The target is the YjbR protein from Algoriphagus.

Target sequence: MATLELFRSICMILPRVEEVKHFEIISFRVKKRVFATIDPKQDKASLKFSLEDQTTFGLIDKSMIYPVPNKWGKEGWTTVELKKVNIDLLKELLSTAYQTVITSEQG

Starting minibinder: MSLEEKIKKQERKIISTARKIMRNKRVAGIIAEKIIKKGGADEEEIRNLIEALKKIRELKEELKRLAKKLIELLKQQ

A model of the two together, with the target as the first chain:
Amino acid sequence: MATLELFRSICMILPRVEEVKHFEIISFRVKKRVFATIDPKQDKASLKFSLEDQTTFGLIDKSMIYPVPNKWGKEGWTTVELKKVNIDLLKELLSTAYQTVITSEQG
Amino acid sequence: MSLEEKIKKQERKIISTARKIMRNKRVAGIIAEKIIKKGGADEEEIRNLIEALKKIRELKEELKRLAKKLIELLKQQ
Repeated sequence: MATLELFRSICMILPRVEEVKHFEIISFRVKKRVFATIDPKQDKASLKFSLEDQTTFGLIDKSMIYPVPNKWGKEGWTTVELKKVNIDLLKELLSTAYQTVITSEQG
Repeated sequence: MSLEEKIKKQERKIISTARKIMRNKRVAGIIAEKIIKKGGADEEEIRNLIEALKKIRELKEELKRLAKKLIELLKQQ
């Protein structure tokens, strides 16, 4: 089971990551763009992927990795169930989300 | 677009495609490990494994096309 402390440590190892808190939600961003959020009370994180990666990771276990159920899900935002994900997979998911954002162009 | 810009664009496509191949391989490996660990597979797991393997095949064919195009561009330098 992943904790907030573990999630934070994985994110902060990535280059130029900043942590921002808004109410109870903790967000991690790079180039001023959020790539991951965590709600510690619900043991859920939201990670930004391309739609293709969202589908690919969902093949592992749709109860563990699935699109956010609103329009954000159609933009690549993906829920990760922190009680189900092991640390090695979580590291890969966070690295992928980070790369998704850092390779996107900002105007 | 300059030849140099075409080459860099093609290189980015190759890197992106290679990364997708690696990602699908890792996913296929994770699914396979679940099947091995529990000593069997259900229909959904088999279907998902097949989908990942099919994607890998498609991406490898795309990567071959991209590589051939890059070789052609490099010959124009």

Every structure and every change in binding described here is a computer prediction rather than an experimental observation.

## Variant 1

We begin with K20Y + E62R, and predicted affinity rises. In the binder's first helix, Lys20 forms a salt bridge with the target's Glu52. Tyrosine gives that up, but lies against Glu52 and Asp53 and hydrogen-bonds to Ser50, a plausible use of its broad ring and hydroxyl. Binder Lys55 stops packing against Glu52, and position 62, in the second helix, has no lasting contact either way. Although we can't apportion the credit, both substitutions enter the running best.

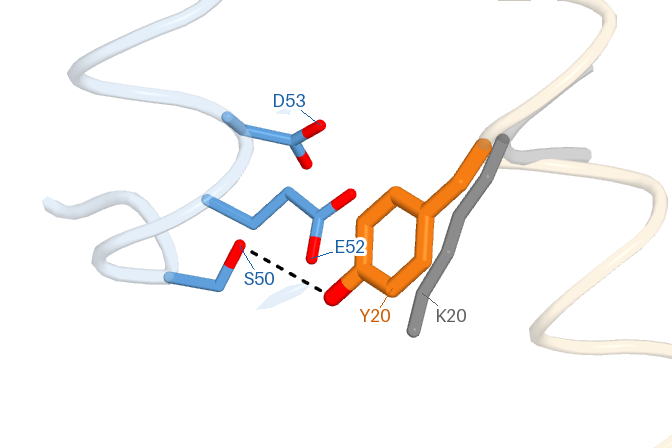
K20Y beside target Ser50, Glu52 and Asp53, with the old side chain gray, the new one orange and target residues blue. Here and below, any dashes link polar atoms that lie close in one sampled model; the discussion ignores those that don't recur across predictions.

## Variant 2

With A32R, the modelled interaction gets much weaker, and the binder cannot be placed reliably. First-helix Ala32 has no stable contact with the target, so the contacts offer no explanation. We keep alanine.

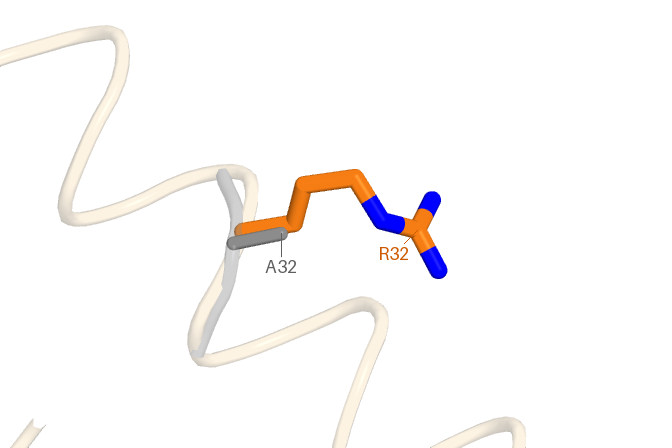
A32R laid onto the earlier pose, with no target residue near enough to draw.

## Variant 3

Y20H + E51N is a poorer predicted binder than the running best. The smaller histidine loses the hydrogen bond to target Ser50 and only grazes Glu52 and Asp53. In the second helix, asparagine hardly reaches the target's Leu59, which Glu51 rests against. Either loss could outweigh a new salt bridge from binder Glu44 to target Lys62.

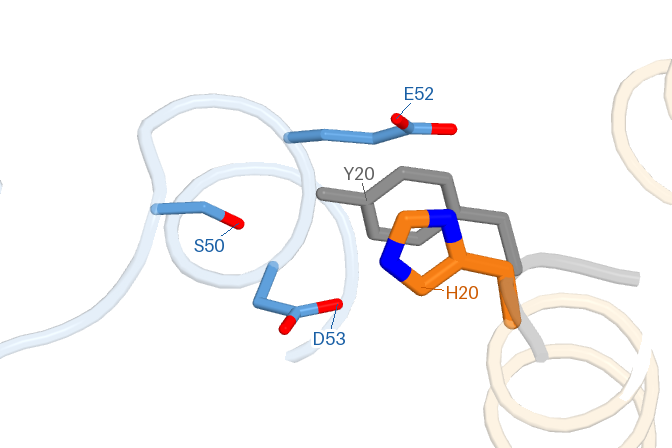
Y20H with target Ser50, Glu52 and Asp53.

## Variant 4

Next is N48L, which is predicted to bind far more weakly. Asn48, in the second helix, both leans on the target's Leu59 and hydrogen-bonds to its backbone. Leucine is similar in size and keeps the packing, but has no polar group to offer. That points to the hydrogen bond as the valuable part.

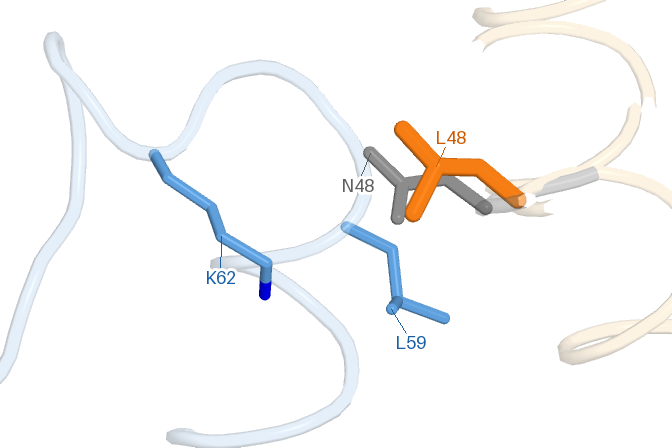
N48L with target Leu59 and Lys62.

## Variant 5

For I31S + A52L, predicted affinity falls sharply. The binder's first-helix Ile31 sits against target Leu59, whereas serine only brushes Leu59 and Ile60. On the second helix, replacing Ala52 with leucine turns a marginal contact with Leu59 into real packing. Lost hydrophobic cover at 31 may be responsible, or crowding at 52; the pair doesn't tell us which.

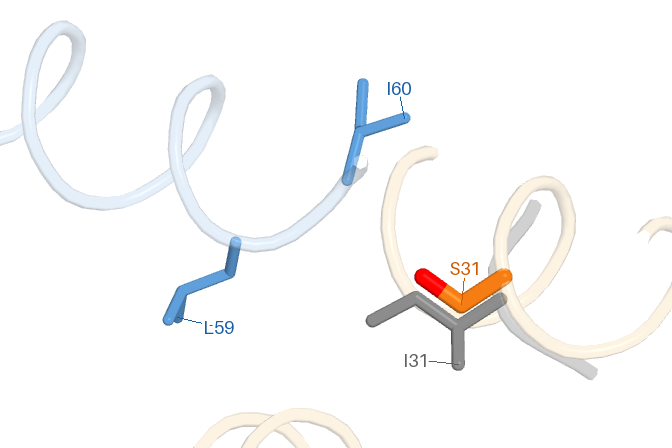
I31S with target Leu59 and Ile60.

## Variant 6

N24S + K34M leaves predicted affinity about the same. Both sit in the first helix. Asn24 only skims target Glu52 and Thr56, and serine skims just Thr56. Methionine loses Lys34's hydrogen bond to the backbone of target Ile60, which suggests that bond is dispensable, unless the other substitution compensates. The running best is unchanged.

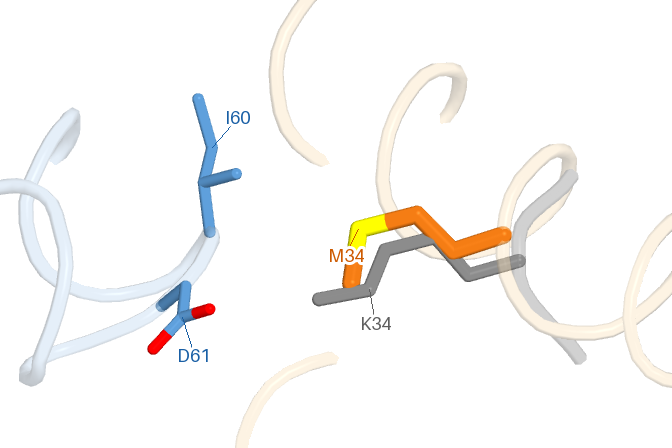
K34M with target Ile60 and Asp61.

## Variant 7

L59F gives a better predicted binder. This is the binder's own Leu59, in the second helix, which scarcely reaches target Glu52. The larger phenylalanine packs against that residue, probably along the nonpolar stretch of its side chain. Binder Asn24 also settles against target Thr56 and hydrogen-bonds to it, so some of the benefit may be indirect. Phe59 joins the running best.

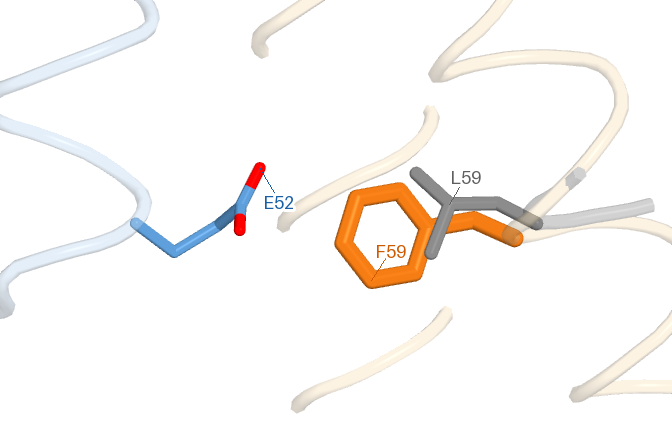
L59F with target Glu52.

## Variant 8

With R23E, the modelled interaction gets weaker. First-helix Arg23 lies across target Asp53, Thr56, Phe57 and Thr96, with a salt bridge to Asp53 and a hydrogen bond to Thr96. Glutamate still meets Thr56 and Phe57, but brings a negative charge close to Asp53, and repulsion is a likely cost. Binder Tyr20 also loses hold of Ser50 and Asp53, and Val27 leaves Phe57. Binder Arg19 picks up a salt bridge to Asp53, evidently too little to compensate.

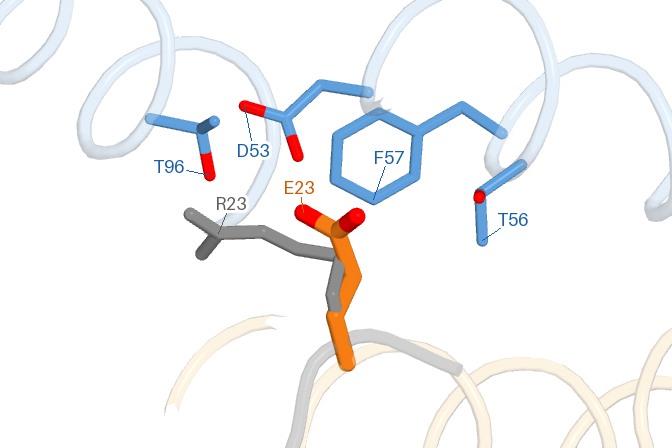
R23E with target Asp53, Thr56, Phe57 and Thr96.

## Variant 9

R23H + N48F is predicted to bind much more weakly, and no dependable complex emerges. Histidine lacks arginine's reach and reliable charge for target Asp53, while phenylalanine cannot hydrogen-bond to the backbone of target Leu59. Both positions have already proved sensitive, so either could contribute.

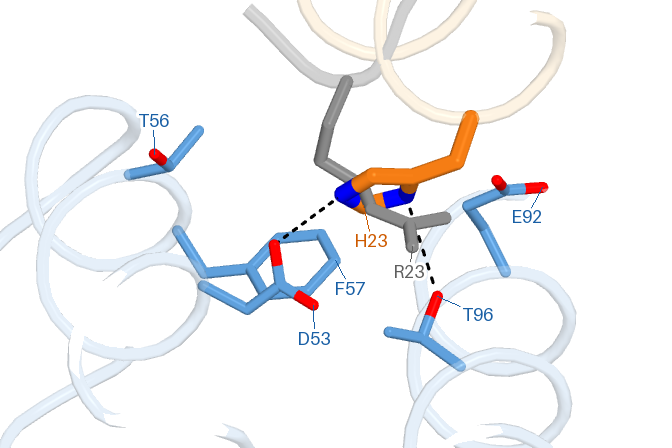
R23H with target Asp53, Thr56, Phe57, Glu92 and Thr96.

## Variant 10

For R19Y + E43D, predicted affinity rises. First-helix Arg19 only grazes target Gln99 and Thr103, and tyrosine makes no persistent contact. Neither does position 43, in the second helix, before or after. Binder Arg23 even loses its hydrogen bond to Thr96. The contacts don't account for this gain, but we carry both substitutions forward.

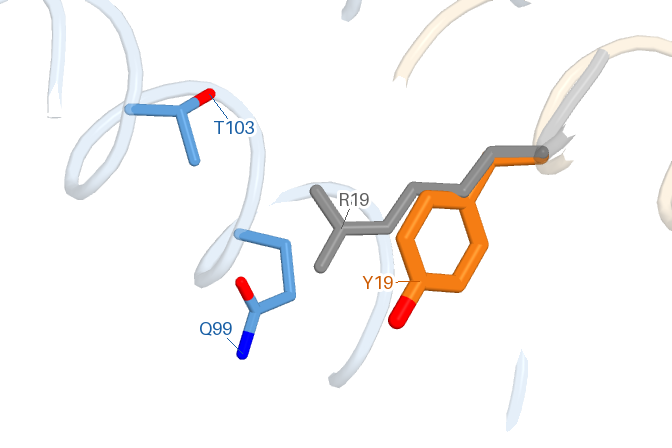
R19Y with target Gln99 and Thr103.

## Variant 11

E51M is a far poorer predicted binder, with no trustworthy placement on the target. Binder Glu51 lies against target Leu59, so a hydrophobic methionine might seem a natural fit. Taken with the earlier asparagine, the result hints that glutamate's length and charge matter together, though its packing alone doesn't show why.

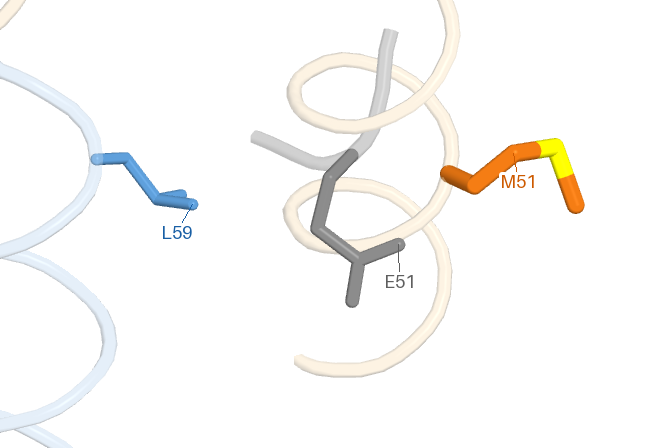
E51M laid onto the earlier pose, with target Leu59.

## Variant 12

With S2I + K55I, predicted affinity drops steeply and the binding position becomes uncertain. Ser2, in a loop at the binder's start, has no regular contact with the target. Second-helix Lys55 forms a salt bridge with target Glu52, which isoleucine cannot make. That makes K55I the likelier cause, although this pair cannot prove it.

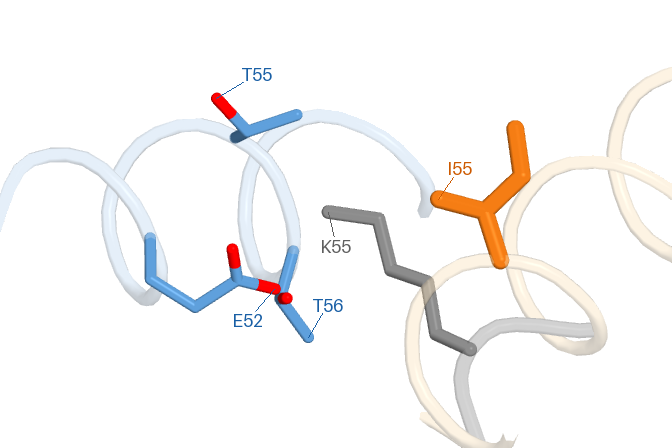
K55I laid onto the earlier pose, with target Glu52, Thr55 and Thr56.

## Variant 13

F59D makes the modelled interaction much weaker. Where the binder's ring rested on target Glu52, a carboxylate now sits near another carboxylate. Binder Tyr20 and Arg23 stop packing on Asp53, and Asn24 loses its hydrogen bond to Thr56, though Arg23 gains contacts with Thr56 and Thr96. Across phenylalanine, leucine and aspartate, this position appears to favor uncharged bulk.

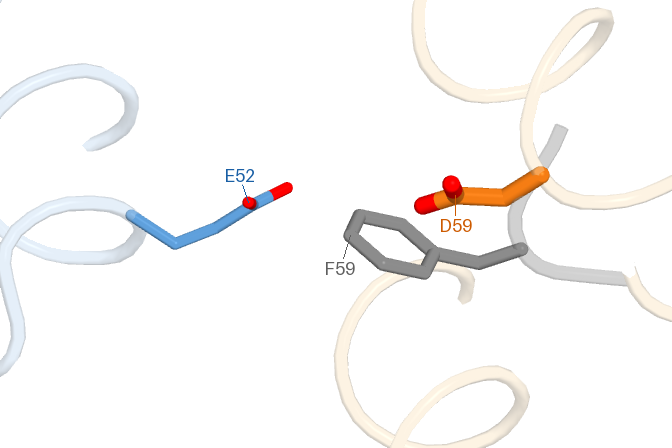
F59D with target Glu52.

## Variant 14

N24D + N48L is a much poorer predicted binder, without a convincing bound arrangement. In the running best, Asn24 hydrogen-bonds to target Thr56, and aspartate would add negative charge near an acidic surface. But N48L, which removes the bond to target Leu59's backbone, was already very costly alone, so we learn little about position 24.

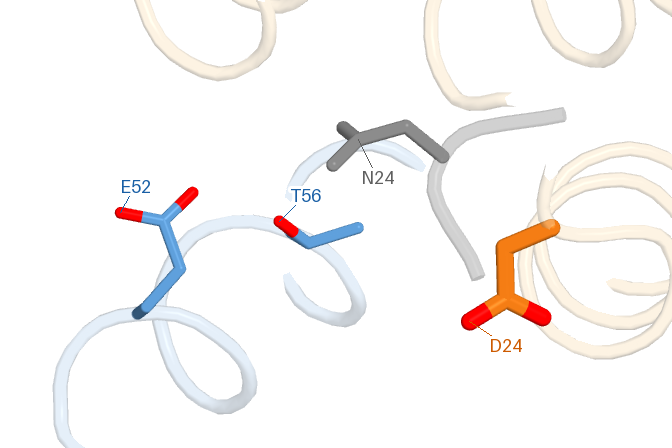
N24D laid onto the earlier pose, with target Glu52 and Thr56.

## Variant 15

K55I on its own is predicted to bind far more weakly, and again the binder finds no reliable position. So this substitution does the damage without S2I. The simplest reading is that target Glu52 needs its positive partner, and a short, branched hydrocarbon can't stand in.

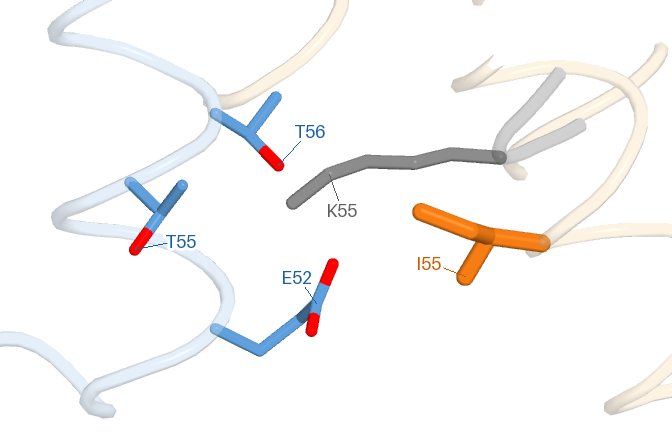
K55I laid onto the earlier pose, beside target Glu52, Thr55 and Thr56.

## Variant 16

For F59D + K64A, predicted affinity falls a long way. Aspartate again faces the like charge of target Glu52, while second-helix position 64 stays clear of the target. Binder Arg23 loses packing on Asp53 and Thr96, and Asn24 on Thr56, despite a regained Arg23 hydrogen bond to Thr96 and a new contact from Ile31 to target Ile60. K64A brings no apparent rescue.

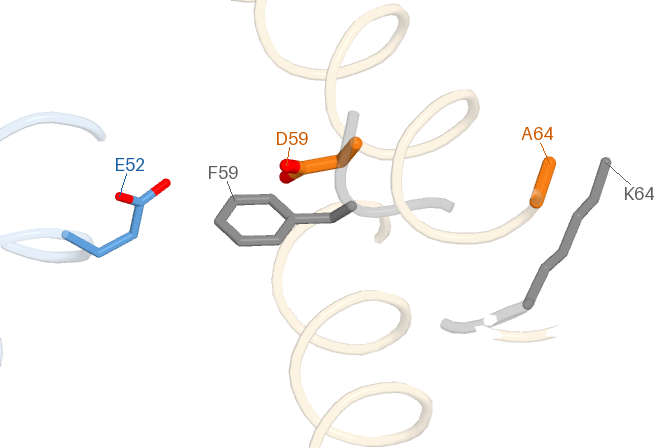
F59D + K64A, with target Glu52.

## Variant 17

With S16I, the design is predicted to bind more weakly. Neither side chain at this first-helix position holds a contact with the target, but the binder's neighboring residues shift. Tyr20 and Arg23 stop packing on target Asp53, which now hydrogen-bonds to Tyr19. Arg23 also trades Thr96 for Thr56 and forms a salt bridge with Glu92. The bulkier isoleucine may be nudging them into a less favorable arrangement.

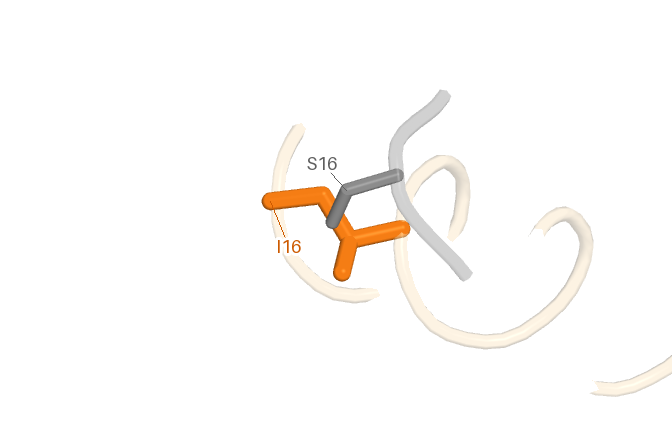
S16I, with no target residue near enough to draw.

## Variant 18

E58M makes the modelled interaction far weaker, leaving the binder's placement in doubt. Second-helix Glu58 has no sustained contact with the target, so the interface doesn't explain the loss. We keep glutamate.

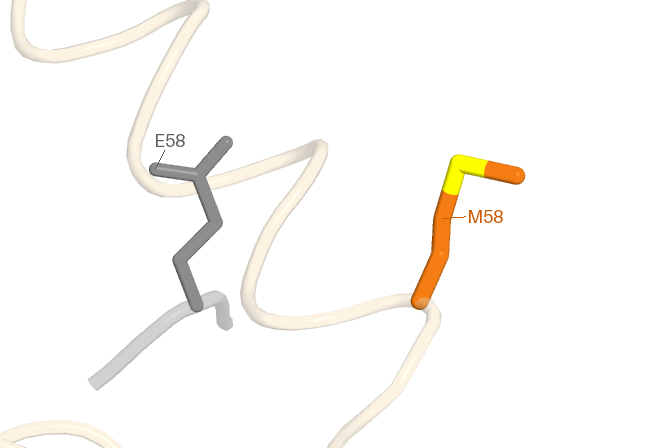
E58M laid onto the earlier pose, with no target residue near enough to draw.

## The design and its target

The best design overall is variant 10, carrying R19Y + K20Y + E43D + L59F + E62R. It is a far better predicted binder than the starting design, and its interface is modelled with confidence.

Final sequence: MSLEEKIKKQERKIISTAYYIMRNKRVAGIIAEKIIKKGGADDEEIRNLIEALKKIREFKERLKRLAKKLIELLKQQ

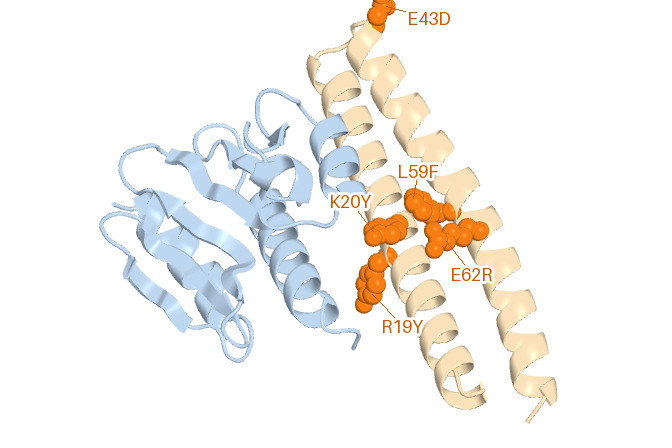
The whole final complex, with the target pale blue, the binder pale orange and side chains that differ from the start as orange spheres.

So what does this target want? Around its acidic Glu52 and Asp53, the predictions favor long, positive side chains, the binder's Lys55 and Arg23, flanked by the aromatic Tyr20 and Phe59. Binder Asn24 hydrogen-bonds to nearby Thr56, and Arg26 pairs with target Glu92, although Arg26 is never varied.

On the hydrophobic patch of target Phe57, Leu59 and Ile60, the favored design uses nonpolar Val27, Ile30 and Ile31. At target Leu59, the predictions also favor two polar binder residues: Asn48 for its hydrogen bond to the backbone, and Glu51 lying alongside. Lys34's bond to the Ile60 backbone looks less important.

The predictions argue against negative charge at binder positions 23 and 59, and against the hydrophobic replacements tried at 48, 51 and 55. They also favor keeping Ser16, Ala32 and Glu58, a reminder that a residue can matter without any lasting contact with the target.